# Nanobody substitutions against Dyella G39P

The target is the replicative helicase inhibitor G39P N-terminal domain-containing protein from Dyella.

Target sequence: MPATRLEIELLLNNLDNAMPRLLNDNQGIEFWVEFLQRADAIKEQVTLDHYEWVSTRIDEIPMKYGMVPPSCWMSV

Starting nanobody, numbered sequentially like the target: QVQLVESGGGLVQPGGSLRLSCAASGFTISDAIMGWYRQAPGKQRELVARFLSERSTRYADSVKGRFTISGDNAKNTVYLQMNSLKPEDTAVYYCNALEYDDSRGEFGDTYWGQGTQVTVSS

Predicted complex (target, then binder):
Amino acid sequence: MPATRLEIELLLNNLDNAMPRLLNDNQGIEFWVEFLQRADAIKEQVTLDHYEWVSTRIDEIPMKYGMVPPSCWMSV
Amino acid sequence: QVQLVESGGGLVQPGGSLRLSCAASGFTISDAIMGWYRQAPGKQRELVARFLSERSTRYADSVKGRFTISGDNAKNTVYLQMNSLKPEDTAVYYCNALEYDDSRGEFGDTYWGQGTQVTVSS
């Protein structure tokens, strides 16, 4: 059963709020292992009509911390 | 010198299985996003599967449940196990690596293999 817009917003907020812990606990590529796992779990709950804006929001989360997301992972 | 060498392609009947291998040299696969892409005649190259670790994988919807990507760090090799093959899986399959640049803290260089042909036909 696909997530509602409100449920998606909560999932995105939870991921954003987890960033300080993820960055503190995981160095280098290990951060991306943890982040991408969580990002993909959110995208699994999203219908096609929400996919683009959710993907954009997910990319913006690491960018707020000066990090460049691996575009080939997120954009395909 | 970075190299990606694909193998394991061939001709198989519908419902059959194949296992593709991508042997990497010049970098360590645990420091990269590894991937399999495919290109059918007259179509754009499309993602099939990506691998960063056993916990961080991604599949195209058309192959979910049928294909499994995995890595063997000791052999520096990434695999694509393809089960329940269909004629629409016919394509050239390419291995791809997006290397992590630890000094910049971001992904950088991209490398492609030569491709291996998979043909699913009766």

Every structure here is computed, and every statement about binding rests on a prediction rather than a measurement.

## CDR2 and the CDR3 aromatic

What happens when the starting nanobody receives R55T + S56D in CDR2 and F107M in CDR3? The candidate is predicted to bind worse, and the starting design remains the current lead. Before the change, binder R55 forms a salt bridge with target E34, S56 grazes target V33, L36, Q37 and W73, and F107 rests against target I29, W32 and P70. Afterwards the nanobody cannot be placed reliably. Losing a positive charge, adding a negative one near target D40 and removing an aromatic ring could each contribute.

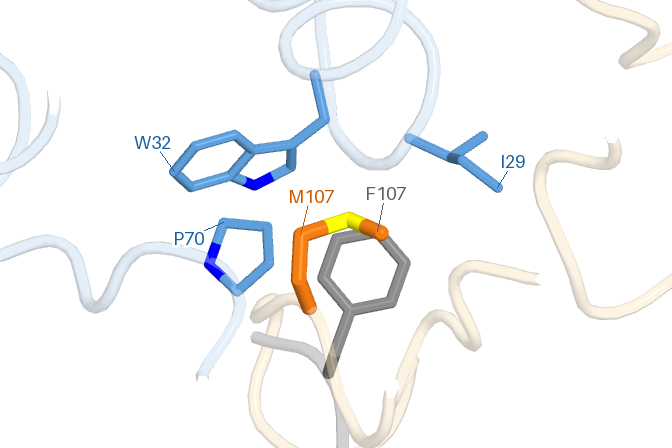
F107M beside target I29, W32 and P70, with the old side chain in gray, the new one in orange and target residues in blue. These views use one predicted model apiece and draw its polar contacts as dashes; some don't hold up in repeat predictions, and the text doesn't count them.

How does L52I + S56H + F107W, in the same two loops, compare? Predicted affinity rises, and this candidate becomes the current lead. Binder H56 reaches farther than serine, lying against target L36 and hydrogen bonding to D40. W107 covers target I29, W32 and P70 with a larger ring system, while I52 keeps target I29 and V33 but loses W32. Binder R55 also meets target V33, and R58 is no longer near the like charge of target K43. The hydrogen bond and broader ring are plausible gains, though this candidate cannot separate them.

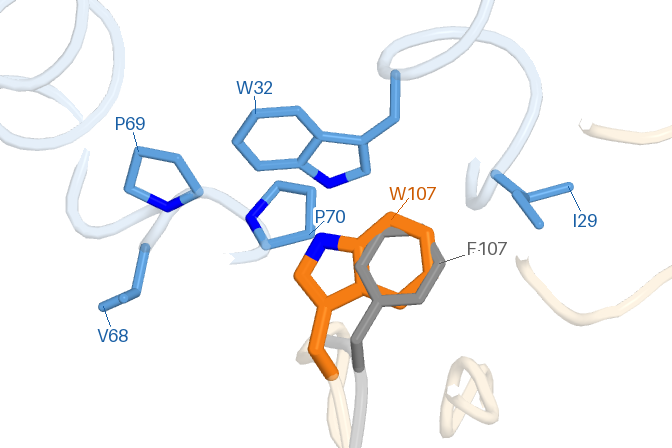
F107W with target I29, W32, V68, P69 and P70.

## Around target W32 and W73

What does I33F in CDR1 do? It scores below the current lead and is dropped. Isoleucine sits against target P70 and W73, whereas phenylalanine keeps W73 and trades P70 for L36. Binder W107 gains a hydrogen bond to the backbone of target V68, and R55 loses target V33. The branched side chain probably fits beside the proline better than a long, flat ring does.

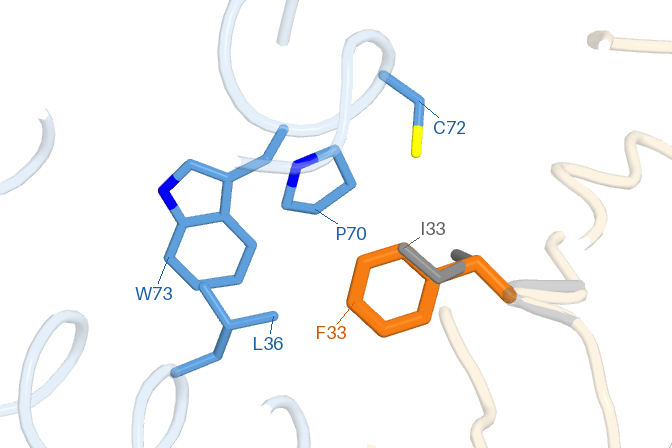
I33F with target L36, P70, C72 and W73.

How does the nanobody fare with F51L in CDR2 and L98I + Y100M in CDR3? It is a poorer predicted binder, so the current lead stays. Position 51 has no lasting target contact with either residue. Binder I98 meets target P70 and C72 as leucine does, and M100 meets target G28, I29 and W32 as tyrosine does, although W107 loses target I29. With the partners so little changed, the cost may lie in how closely the new shapes fit.

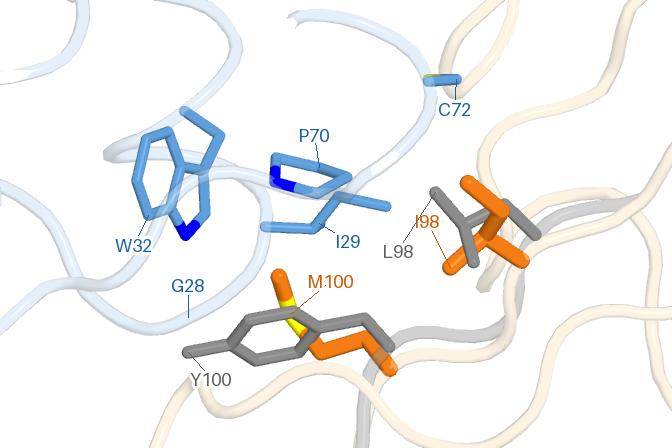
Y100M and L98I with target G28, I29, W32, P70 and C72.

What about A32W + H56L + Y100L, one substitution in each CDR? Predicted affinity falls, and none is kept. Binder position 32 only brushes target I29, even as tryptophan. L56 lies against target V33 and L36 but cannot make histidine's hydrogen bond to D40. L100 retains target G28, I29 and W32 without an aromatic face. The missing bond, the missing ring or the added bulk could each be responsible.

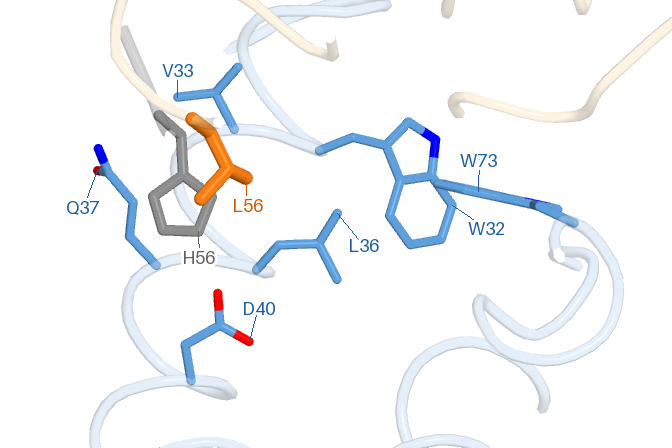
H56L with target W32, V33, L36, Q37, D40 and W73.

What is the effect of Y100K alone in CDR3? This candidate is predicted to bind far worse and is discarded. Tyrosine covers target G28, I29 and W32, but with lysine no dependable binding arrangement emerges. That patch is largely nonpolar and offers no acidic partner, so a charged, flexible chain is probably a poor replacement for the ring.

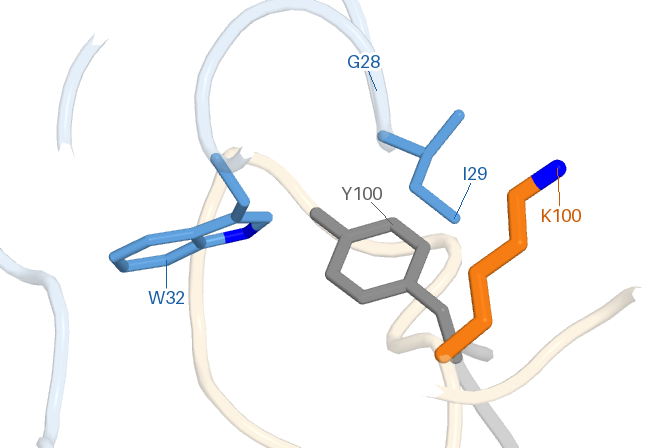
Y100K with target G28, I29 and W32.

Where does R50N in CDR2, with Y100Q + W107L in CDR3, leave the design? It scores far below the current lead, which is retained. In the lead, binder R50 touches target W73, while Y100 and W107 share target I29 and W32. The candidate's position on the target is too uncertain to read new contacts. Removing both rings from one hydrophobic patch is a likely cause, but the result cannot be assigned to any single substitution.

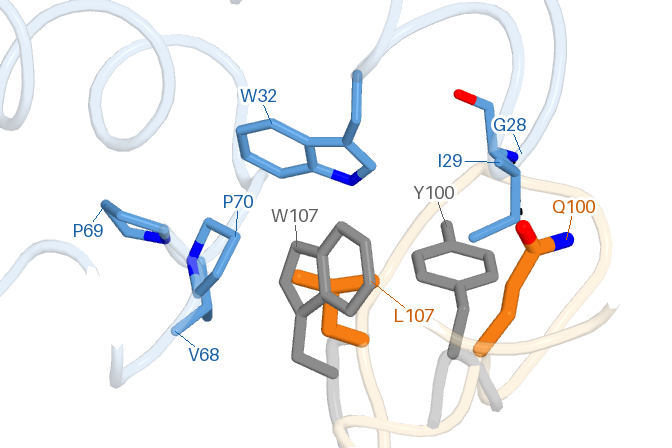
W107L and Y100Q with target G28, I29, W32, V68, P69 and P70.

## The CDR2 flank and CDR1

How does R58Y in CDR2 turn out? Predicted affinity falls sharply, and arginine stays. Binder R58 lies against target D40 and forms a salt bridge with it, while the tyrosine version yields no trustworthy complex. Tyrosine lacks the charge, and its rigid ring may be hard to accommodate where a flexible arginine fits.

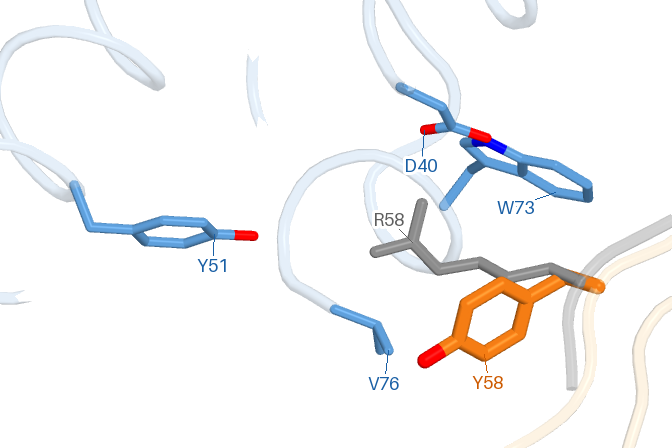
R58Y, with the variant laid onto the earlier design's pose, beside target D40, Y51, W73 and V76.

What follows from A32Y in CDR1? The candidate is a much poorer predicted binder and is set aside. The binder's alanine makes only glancing contact with target I29, yet with tyrosine the docking becomes uncertain. The contacts do not explain so large an effect. A change in the shape of CDR1 is one possibility.

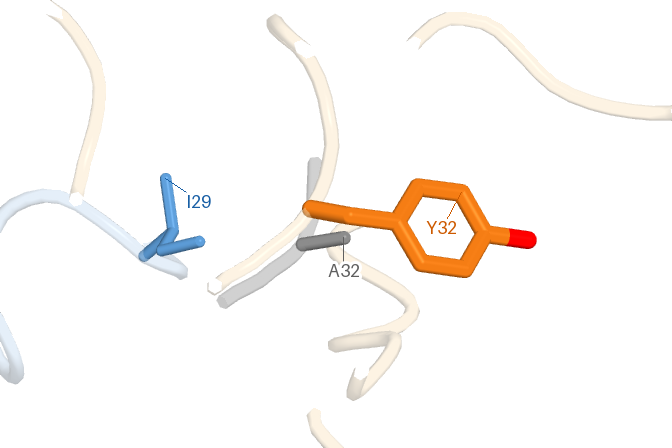
A32Y with target I29.

## The hydrophobic center

What comes of I33V + R50K + Y100A, spread across the three CDRs? The nanobody is predicted to bind much worse, leaving the current lead unchanged. Binder I33 and R50 normally meet target W73, with I33 also against P70, and Y100 covers target G28, I29 and W32. No credible placement is found for the candidate. All three side chains shrink, probably leaving too little surface against the target, though their separate shares are unknown.

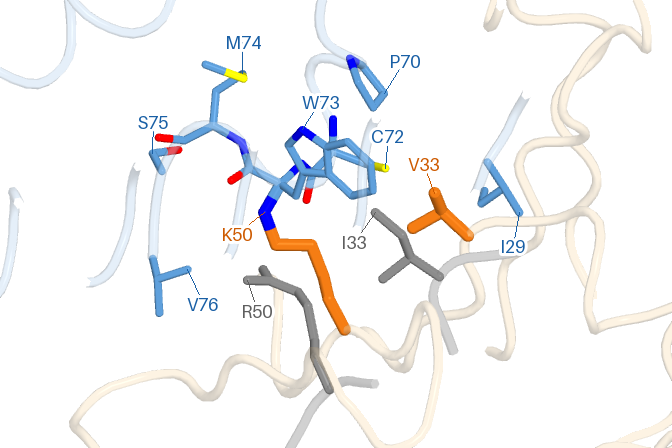
R50K and I33V with target I29, P70, C72, W73, M74, S75 and V76.

What if W107F restores the starting residue in CDR3? Predicted affinity drops steeply, so tryptophan is kept. Phenylalanine still meets target W32 and P70 but no longer reaches I29. Binder I33 also loses target P70, while R58 gains a salt bridge with target E44. This single substitution shows that tryptophan matters in the current lead, probably because its larger ring spans the patch from target I29 to P70 more fully.

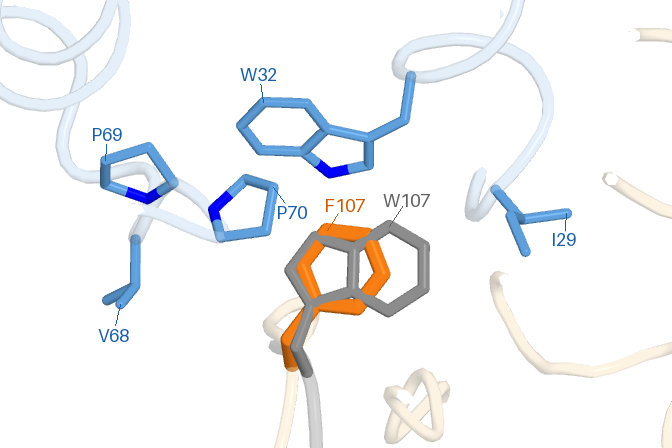
W107F with target I29, W32, V68, P69 and P70.

## CDR1 and CDR2 at the rim

How does A32P in CDR1 fare? It scores far below the current lead and is not adopted. Proline gives up alanine's light touch on target I29, and nearby contacts shift. Binder I33 moves from target P70 to I29, I52 loses target I29, W107 gains target P69, and T110 gains target C72. Proline's constrained backbone may reshape the loop and displace its neighbor I33.

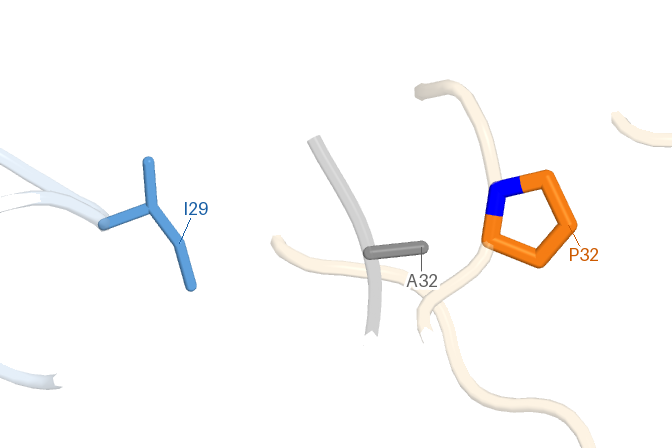
A32P with target I29.

What does F51L in CDR2 do on its own? Predicted affinity is essentially unchanged, and the current lead keeps phenylalanine. Neither side chain engages the target consistently. This suggests that the loss seen with F51L + L98I + Y100M comes from one or both CDR3 substitutions.

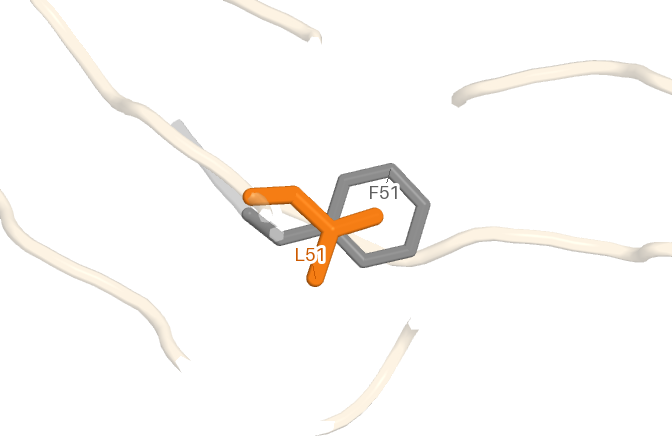
F51L, with no target residue close enough to be drawn.

What happens with R58G in CDR2? The candidate is predicted to bind worse and is dropped. Glycine loses the salt bridge and hardly reaches target D40. Binder I33 loses target P70, and W107 trades target I29 for W73. New hydrogen bonds, from binder D102 and W107 to the backbones of target I29 and V68 respectively, apparently do not compensate. The penalty is smaller than with tyrosine, suggesting that an empty space is easier to tolerate here than an ill-fitting ring.

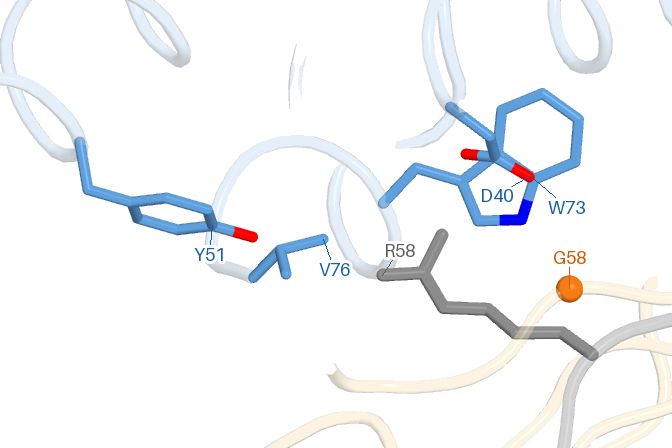
R58G with target D40, Y51, W73 and V76.

How does D31N in CDR1 compare? It is a better predicted binder and takes over as the current lead. Both side chains merely skim target I29, so the direct contact does not explain the gain. Elsewhere, binder I52 regains target W32, and R58 hydrogen bonds to the backbone of target W73, although it again approaches the like charge of target K43. Removing a negative charge may help near a target helix that carries E30 and E34.

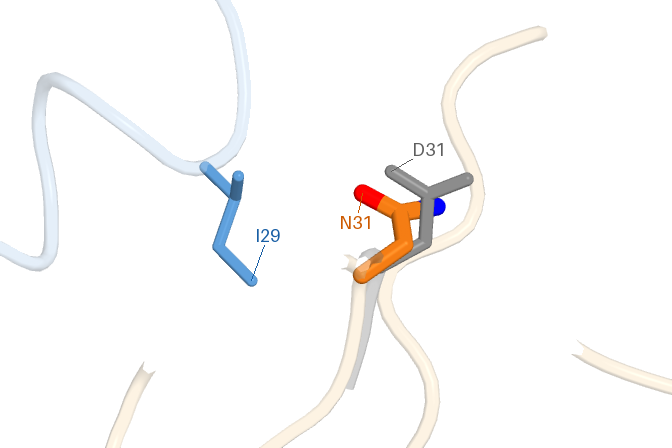
D31N with target I29.

What does A32P do with N31 now beside it? Predicted affinity falls a long way, and the current lead keeps alanine. In place of alanine's faint contact with target I29, the proline candidate has no well-defined position on the target. The large loss in both backgrounds supports the idea that this part of CDR1 tolerates proline poorly.

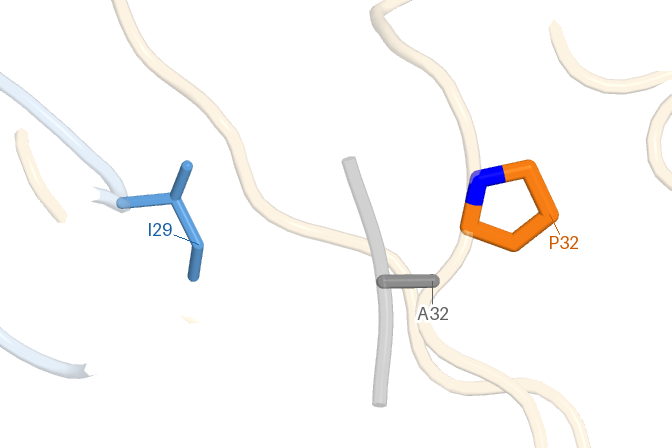
A32P with target I29.

## CDR2 beside the target's C-terminal end

What is the result of R50N alone in CDR2? This candidate scores above the current lead and replaces it. Arginine touches target W73 and hydrogen bonds to the backbone of C72, whereas asparagine keeps only the W73 contact. Binder R58 loses both its salt bridge with target D40 and its proximity to K43, and now hydrogen bonds to the backbones of target C72 and W73. The shorter, neutral residue may make room for R58 there. The result also suggests that the CDR3 substitutions drive the loss with R50N + Y100Q + W107L, although that background differs.

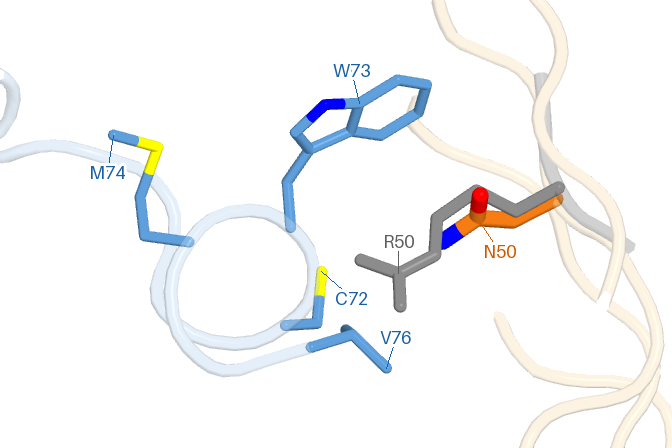
R50N with target C72, W73, M74 and V76.

And what about R58P in this setting? It is predicted to bind worse, so the current lead stands. Arginine makes those backbone hydrogen bonds and lies against target W73 and V76. Proline has no hydrogen bond donor and only grazes target D40 and S75. Binder I52 trades target I29 for L36, I33 loses target C72, and N50 loses target W73. Arginine's reach and polar tip probably help seat the neighboring residues too.

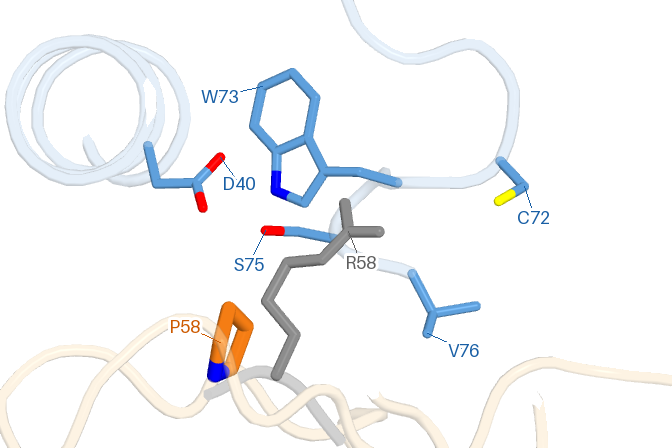
R58P with target D40, C72, W73, S75 and V76.

## What this target wants from a binder

The best design overall carries D31N + R50N + L52I + S56H + F107W. It is predicted to bind far better than the starting nanobody, with a confidently modelled interface.

Final sequence: QVQLVESGGGLVQPGGSLRLSCAASGFTISNAIMGWYRQAPGKQRELVANFISERHTRYADSVKGRFTISGDNAKNTVYLQMNSLKPEDTAVYYCNALEYDDSRGEWGDTYWGQGTQVTVSS

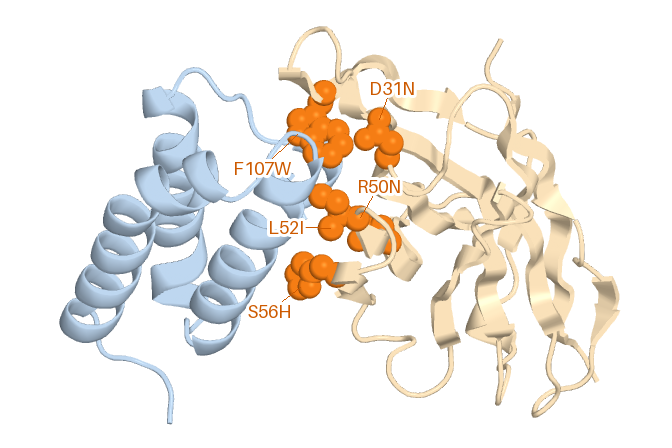
The whole final complex, with the target in pale blue, the binder in pale orange and side chains that differ from the start as orange spheres.

The predictions favor large aromatic side chains over the target's nonpolar patch: binder Y100 against target G28, I29 and W32, and W107 against target I29, W32 and P70. Branched aliphatic residues fill in around them. Binder I33 meets target P70, C72 and W73, L98 meets target P70 and C72, and I52 meets target I29, W32, V33 and W73. Framework L47 adds a contact with target V76.

In CDR2, the favored design combines packing with polar bonds. Binder H56 lies along target L36, Q37 and W73 and hydrogen bonds to D40, while R55 touches target V33 and now pairs with E30. Neither position is tested alone. Arginine is preferred at binder position 58, where it ends up bonding to the target backbone at C72 and W73 without needing its earlier salt bridge. Neutral asparagine is favored at binder positions 31 and 50, and position 51 accepts phenylalanine or leucine.

The predictions argue against lysine at binder position 100, a smaller ring at 107, phenylalanine at 33, and tyrosine, glycine or proline at 58. They also favor keeping alanine at binder position 32, where tyrosine and proline are costly even though the original side chain hardly meets the target.